# Designing a minibinder for a Saccharomonospora acyl carrier protein

The target is an acyl carrier protein from Saccharomonospora.

Target sequence: MTTFGLEDLKRLLTSDSNTGDGSEITESSLTDEFTELGYDSLALLELVSKVEREFGIKLPDDALENMLTPKSTVDYISARIAEKEENRT

Starting binder: SAMLERRAAELPPGPSEARIERLLQELIAELRRQKNRRLAEVRRRGGGPAAARRVMDWLAAEASHLQRIYRRLQNA

Nothing here is measured: every structure and every effect on binding is a model's prediction.

## 1. Gln67→Leu

Binder Gln67, in helix 3, rests against target Leu45 and Asp61 and hydrogen-bonds to the backbone of target Pro60. Gain, loss or no change from Gln67→Leu?

Prediction: Gain. This variant becomes the running best.

Leucine keeps both packing partners but gives up the hydrogen bond, and binder Tyr70 stops packing against target Ser49. A nonpolar side chain beside target Leu45 probably repays those losses.

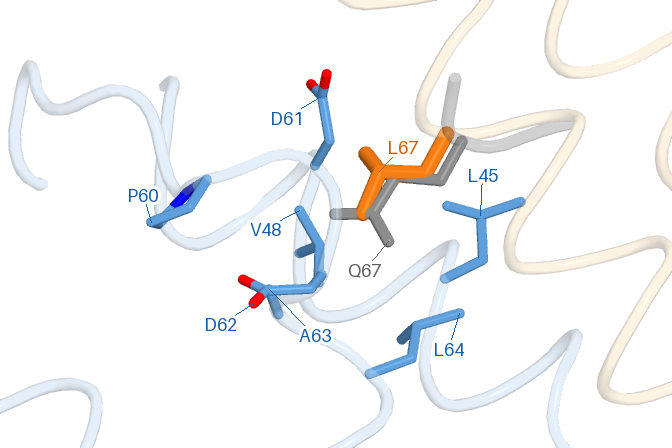
Gln67→Leu near target Leu45, Pro60 and Asp61, with the old side chain gray, the new one orange and target residues blue. The close-ups each come from a single predicted structure, whose polar contacts are dashed; the text follows the consensus of the predictions, so the two can differ.

## 2. Glu21→Lys/Gln74→Asn

Binder Glu21, in helix 2, hydrogen-bonds to target Ser49 and forms a salt bridge with target Arg53. Binder Gln74, in helix 3, grazes target Glu52 and Lys58. Would this variant bind less well than the running best?

Prediction: Yes, less well. Neither swap is kept.

Neither new residue holds a steady contact. Replacing an acid with a positive charge near target Arg53 is a likely cause, though the shorter asparagine may contribute.

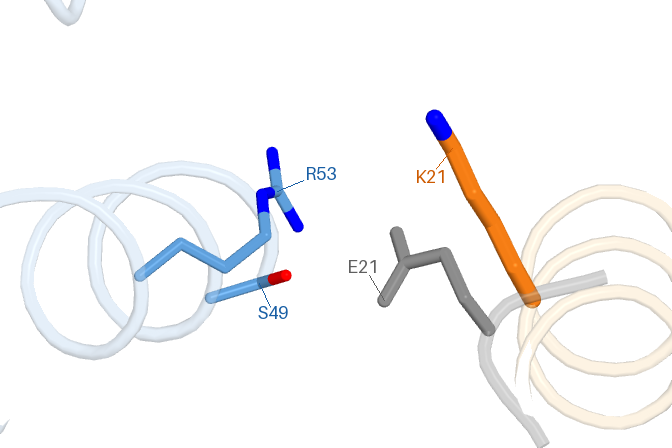
Glu21→Lys with target Ser49 and Arg53.

## 3. Ile28→Arg/Arg68→Gln

Binder Ile28, in helix 2, lies against target Leu42, Leu45 and Glu46, while binder Arg68, in helix 3, leans on target Asp61. How does this variant's affinity compare with that of the running best?

Prediction: It falls short and is set aside.

Gln68 still meets target Asp61, but Arg28 reaches only target Leu45. Binder Leu24 and Glu21 also lose their hold on the target. A long, charged side chain plausibly fits the leucine patch poorly and disturbs its neighbours, although the swaps are not separated.

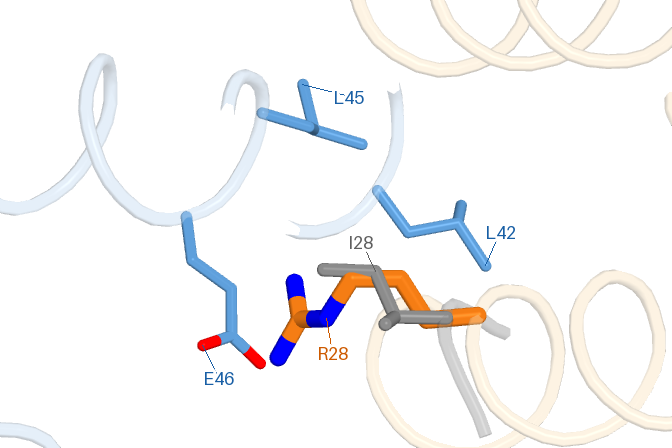
Ile28→Arg with target Leu42, Leu45 and Glu46.

## 4. Arg71→Leu

Binder Arg71, in helix 3, forms a salt bridge with target Glu52, packs against target Lys58 and Asp61, and hydrogen-bonds to the backbone of target Leu59. Gain, loss or no change from Arg71→Leu?

Prediction: Essentially no change. Arginine stays.

Leucine sits against target Pro60 and Asp61, and binder Gln74 picks up a hydrogen bond to target Glu52. These new contacts may offset the lost polar ones.

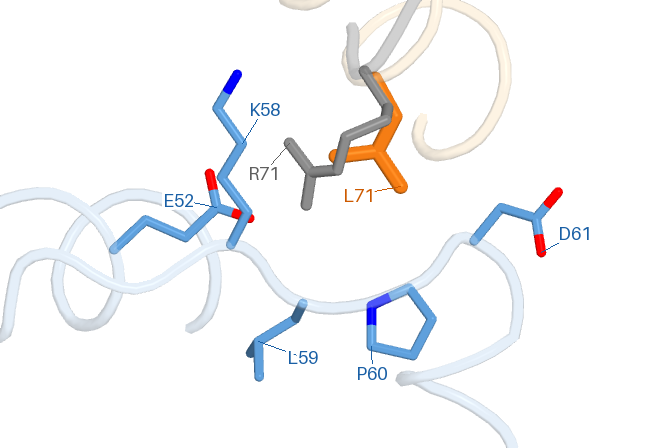
Arg71→Leu with target Glu52 and Lys58 through Asp61.

## 5. Glu21→Asp/Ser64→Ala

Binder Glu21 engages target Ser49 and Arg53, whereas binder Ser64, in helix 3, only brushes target Asp61 and Leu64. Would this variant bind less well than the running best?

Prediction: No, about as well. The running best stands.

Asp21 makes only faint contact with target Arg53, as Ala64 does with target Leu64. Keeping a negative charge near the arginine may be enough, even without close pairing.

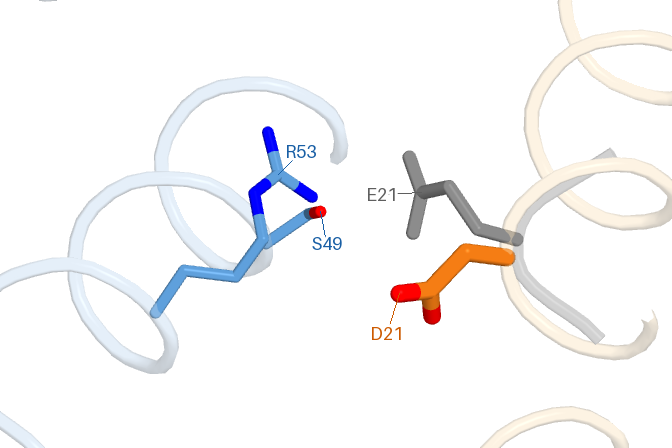
Glu21→Asp, from the double swap, with target Ser49 and Arg53.

## 6. Glu21→Asp

This swap alone shortens the binder acid that contacts target Ser49 and Arg53. How does the variant's affinity compare with that of the running best?

Prediction: It matches closely and is not adopted.

Aspartate forms the salt bridge with target Arg53 but no hydrogen bond to target Ser49. That bond appears dispensable, and comparison with variant 5 suggests that Ser64→Ala matters little too.

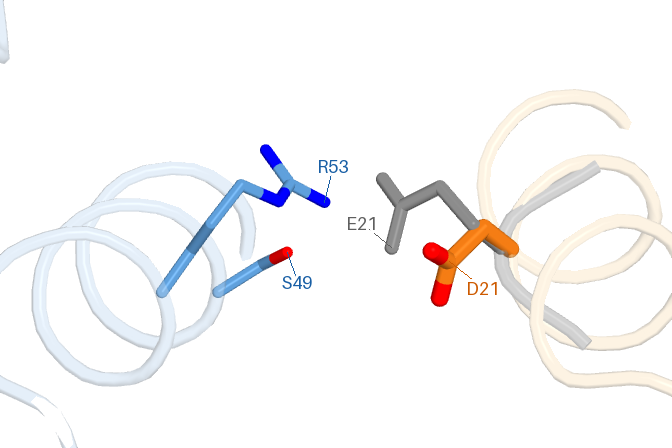
Glu21→Asp on its own, with target Ser49 and Arg53.

## 7. Ala63→Leu/Arg71→Gln

Binder Ala63, in helix 3, nestles against target Ser41, and binder Arg71 spans target Glu52, Lys58, Leu59 and Asp61. Gain, loss or no change from this pair?

Prediction: A large loss. Both swaps are dropped.

The model finds no reliable bound arrangement, so there are no new contacts to read. Since position 71 tolerates leucine, crowding at position 63 is the stronger suspect, but Gln71 is not cleared.

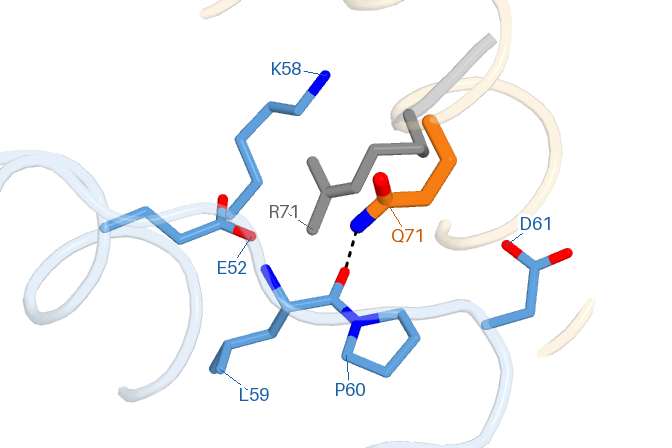
Arg71→Gln with target Glu52 and Lys58 through Asp61.

## 8. Ala63→Gln/Tyr70→Gln

Binder Ala63 touches target Ser41, and binder Tyr70, farther along helix 3, hydrogen-bonds to target Ser49. Would this variant bind less well than the running best?

Prediction: Yes, far less well. It is discarded.

The binder's placement becomes uncertain. Glutamine may be too large for the space beside target Ser41, and removing the aromatic ring at position 70 could add to the cost.

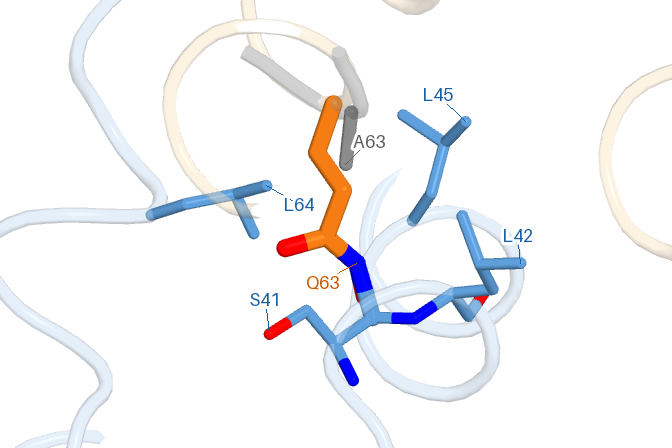
Ala63→Gln with target Ser41, Leu42, Leu45 and Leu64.

## 9. Leu59→Pro/Arg68→Met

In binder helix 3, Leu59 rests on target Asp40 and Leu42, and Arg68 on target Asp61. How does this variant's affinity compare with that of the running best?

Prediction: It falls far short and goes no further.

No convincing complex emerges. Proline lacks the backbone NH that a helix uses for hydrogen bonding, so it may distort helix 3. Methionine also removes a positive charge beside target Asp61.

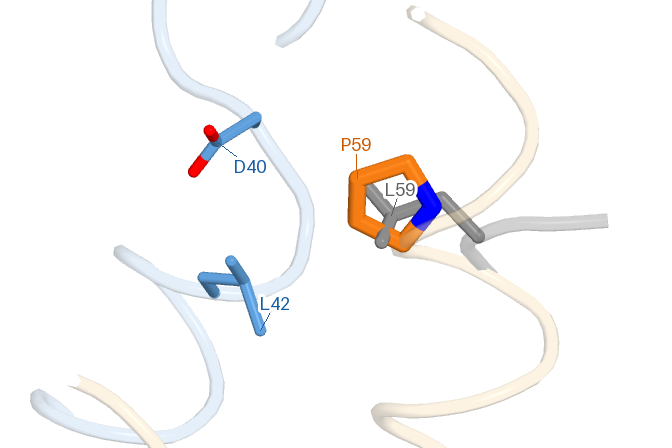
Leu59→Pro with target Asp40 and Leu42.

## 10. His65→Glu/Gln74→Lys

In binder helix 3, His65 has no lasting target contact, and Gln74 skims target Glu52 and Lys58. Gain, loss or no change from this pair?

Prediction: Gain. Both swaps enter the running best.

Lys74 forms a salt bridge with target Glu52, while Glu65 stays clear of the target. Binder Arg71 now lies near the like charge of target Lys58. The new bridge is a plausible benefit, though Glu65 could help indirectly through the helix.

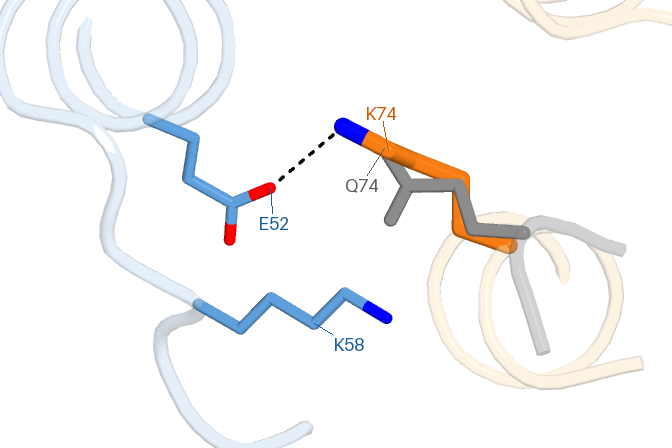
Gln74→Lys with target Glu52 and Lys58.

## 11. Leu31→Trp/Lys74→Asn

Binder Leu31, in helix 2, packs against target Leu42, and binder Lys74 pairs with target Glu52. Would this variant bind less well than the running best?

Prediction: Yes, much less well. Neither swap survives.

The model cannot place the binder with confidence. Tryptophan may overfill the space at target Leu42, while uncharged asparagine cannot make a salt bridge.

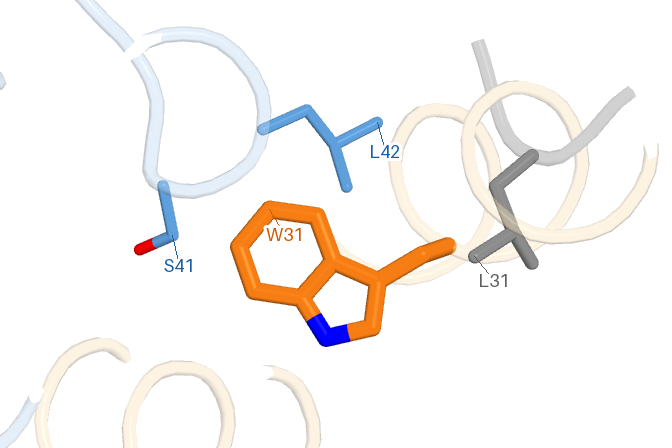
Leu31→Trp with target Ser41 and Leu42.

## 12. Glu21→Asp/Ala60→Tyr

Binder Glu21 contacts target Ser49 and Arg53, and binder Ala60, in helix 3, just reaches target Ser41. How does this variant's affinity compare with that of the running best?

Prediction: It outperforms the running best and replaces it.

Asp21 keeps the bridge to target Arg53, Tyr60 lightly touches target Ser41, Leu64 and Glu65, and binder Lys74 loses its bridge to target Glu52. Glu21→Asp alone is neutral in variant 6, which points toward tyrosine, although such light contacts do not fully explain the gain.

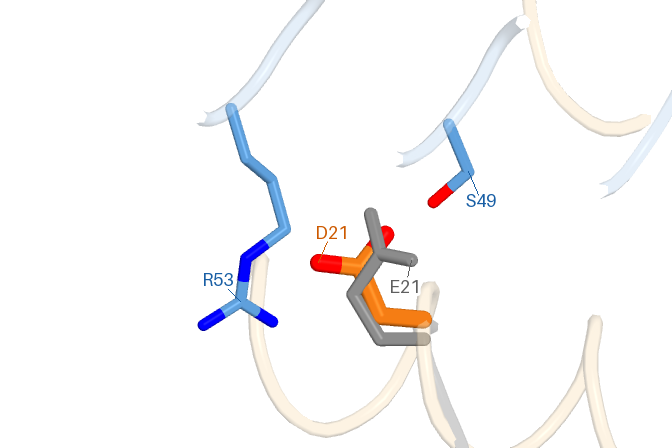
Glu21→Asp, from the variant with Ala60→Tyr, beside target Ser49 and Arg53.

## 13. Met3→Trp/Leu59→Glu

Binder Met3, in helix 1, makes no steady target contact, while binder Leu59 lies on target Asp40 and Leu42. Gain, loss or no change from this pair?

Prediction: Gain. Both swaps are carried forward.

Trp3 also stays off the target. Glu59 packs against target Asp40, Ser41 and Leu42, hydrogen-bonding to the Ser41 side chain and the backbones of Ser41 and Leu42. Binder Arg32 gains a salt bridge to target Asp40, and binder Tyr60 settles against target Ser41.

Free backbone NH groups at the start of a target helix suit a carboxylate, which may outweigh repulsion from target Asp40. A contribution from Trp3 cannot be excluded.

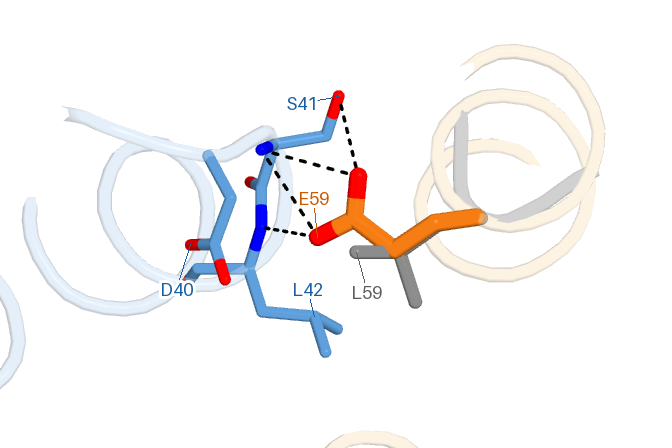
Leu59→Glu with target Asp40, Ser41 and Leu42.

## 14. Arg32→Met/Ala63→Arg

Binder Arg32, in helix 2, forms salt bridges with target Asp40 and Glu46 and packs against target Leu42. Binder Ala63 meets target Ser41. Would this variant bind less well than the running best?

Prediction: Yes, far less well. The running best is unchanged.

No dependable binding position is found. Methionine cannot pair with the target's acids, and arginine puts bulk at position 63. Either could be responsible.

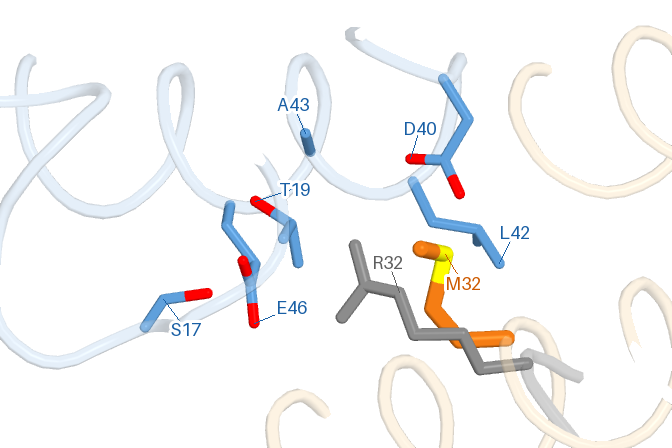
Arg32→Met near target Asp40, Leu42 and Glu46, with the variant laid onto the earlier design's pose.

## 15. Leu24→Lys/Leu66→Tyr

Binder Leu24, in helix 2, and Leu66, in helix 3, both press on target Leu45. How does this variant's affinity compare with that of the running best?

Prediction: It falls well short and is rejected.

The model settles on no trustworthy complex. Adding a charge and a larger ring together probably spoils the nonpolar fit around target Leu45.

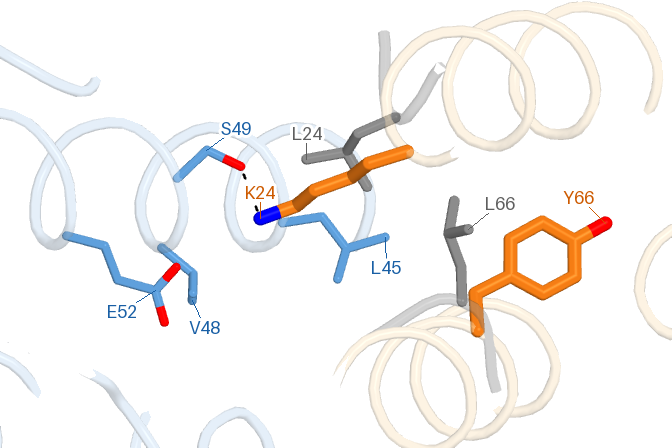
Leu24→Lys/Leu66→Tyr with target Leu45, Val48, Ser49 and Glu52.

## 16. Tyr60→Ala/Lys74→Gln

Binder Tyr60 rests against target Ser41, and binder Lys74 has a backbone hydrogen bond with target Lys58. Gain, loss or no change from restoring both starting residues?

Prediction: A large loss. Tyrosine and lysine stay.

Ala60 scarcely reaches target Ser41, and Gln74 only brushes target Glu52 and Lys58. At least one of the replaced residues evidently matters, though the lost contacts seem modest for so large an effect.

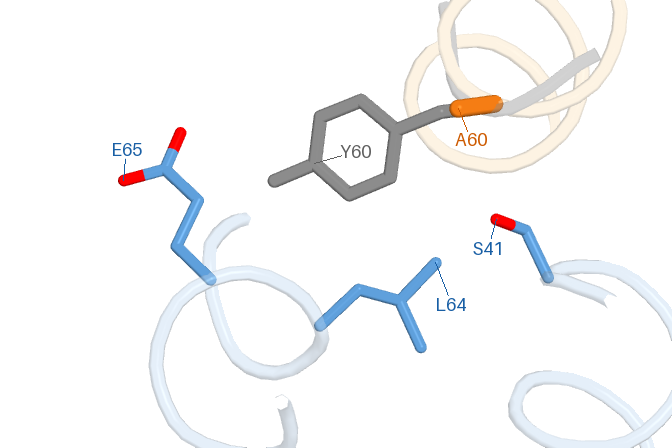
Tyr60→Ala with target Ser41, Leu64 and Glu65.

## 17. Ala63→Gln/Arg68→Phe

Binder Ala63 sits against target Ser41, and binder Arg68 against target Asp61. Would this variant bind less well than the running best?

Prediction: Yes, much less well. Both swaps are left behind.

The bound arrangement is unresolved. Every enlargement of Ala63 so far shares this result, suggesting a tight space, but each comes with a second swap. Here phenylalanine also removes a charge beside target Asp61.

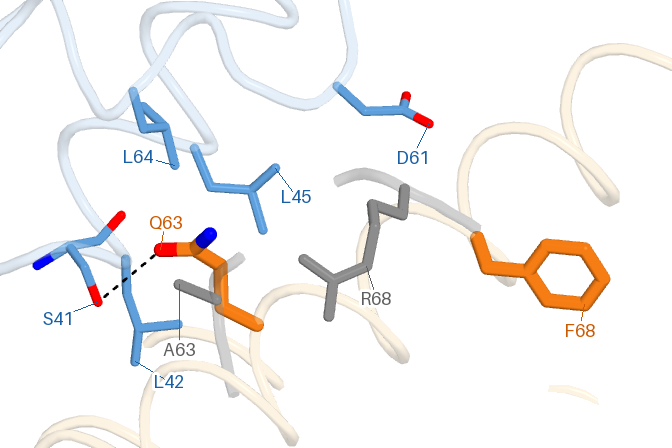
Ala63→Gln/Arg68→Phe with target Ser41, Leu42, Leu45, Asp61 and Leu64.

## 18. Leu31→Phe/Arg68→Gln

Binder Leu31 contacts target Leu42, and binder Arg68 contacts target Asp61. How does this variant's affinity compare with that of the running best?

Prediction: It falls short and is not kept.

Both new residues retain those partners, and binder Tyr70 gains a hydrogen bond to target Ser49, so the contacts do not explain the loss. A poorer fit of the ring or weaker attraction to target Asp61 might.

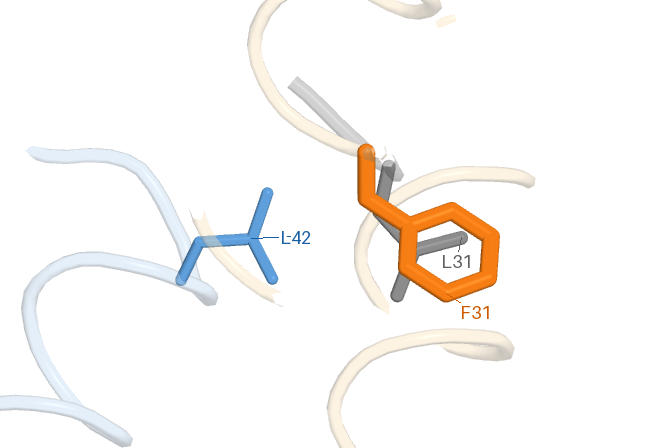
Leu31→Phe with target Leu42.

## The best design and what the target favors

Variant 13 is the best overall, with a confidently modelled interface and far better predicted binding than the start. It carries Met3→Trp/Glu21→Asp/Leu59→Glu/Ala60→Tyr/His65→Glu/Gln67→Leu/Gln74→Lys.

Final binder: SAWLERRAAELPPGPSEARIDRLLQELIAELRRQKNRRLAEVRRRGGGPAAARRVMDWEYAEASELLRIYRRLKNA

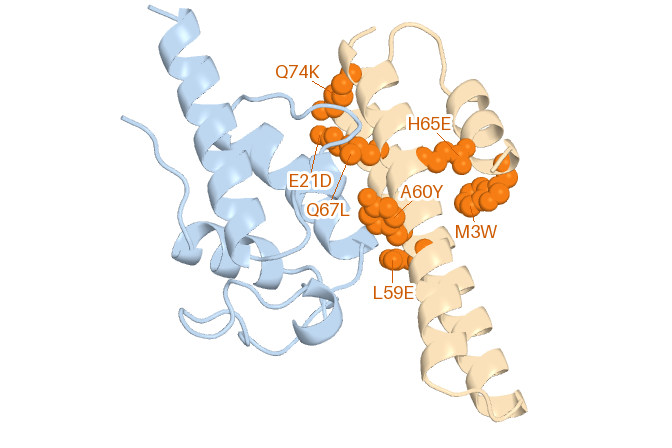
The final complex, with the target pale blue, the binder pale orange and side chains that differ from the start as orange spheres.

The predictions favor an aliphatic core over target Leu42 and Leu45, supplied by binder Leu24, Ile28, Leu31, Leu66 and Leu67. At target Ser41, they favor a small binder residue at position 63, a hydrogen-bonding glutamate at 59 and tyrosine at 60.

Around this core, they favor complementary charge: an acid at binder position 21 for target Arg53, binder Arg32 and Lys35 for target Asp40, and binder Arg68 beside target Asp61. Binder Tyr70 covers target Ser49, and binder Lys74 lies by target Lys58. Binder position 71 accepts either arginine or leucine.

The predictions disfavor added bulk at binder positions 31, 63 and 66, positive charge at 21, 24 and 28, and proline within helix 3. These warnings all come from paired swaps, so the blame on any single position remains an inference.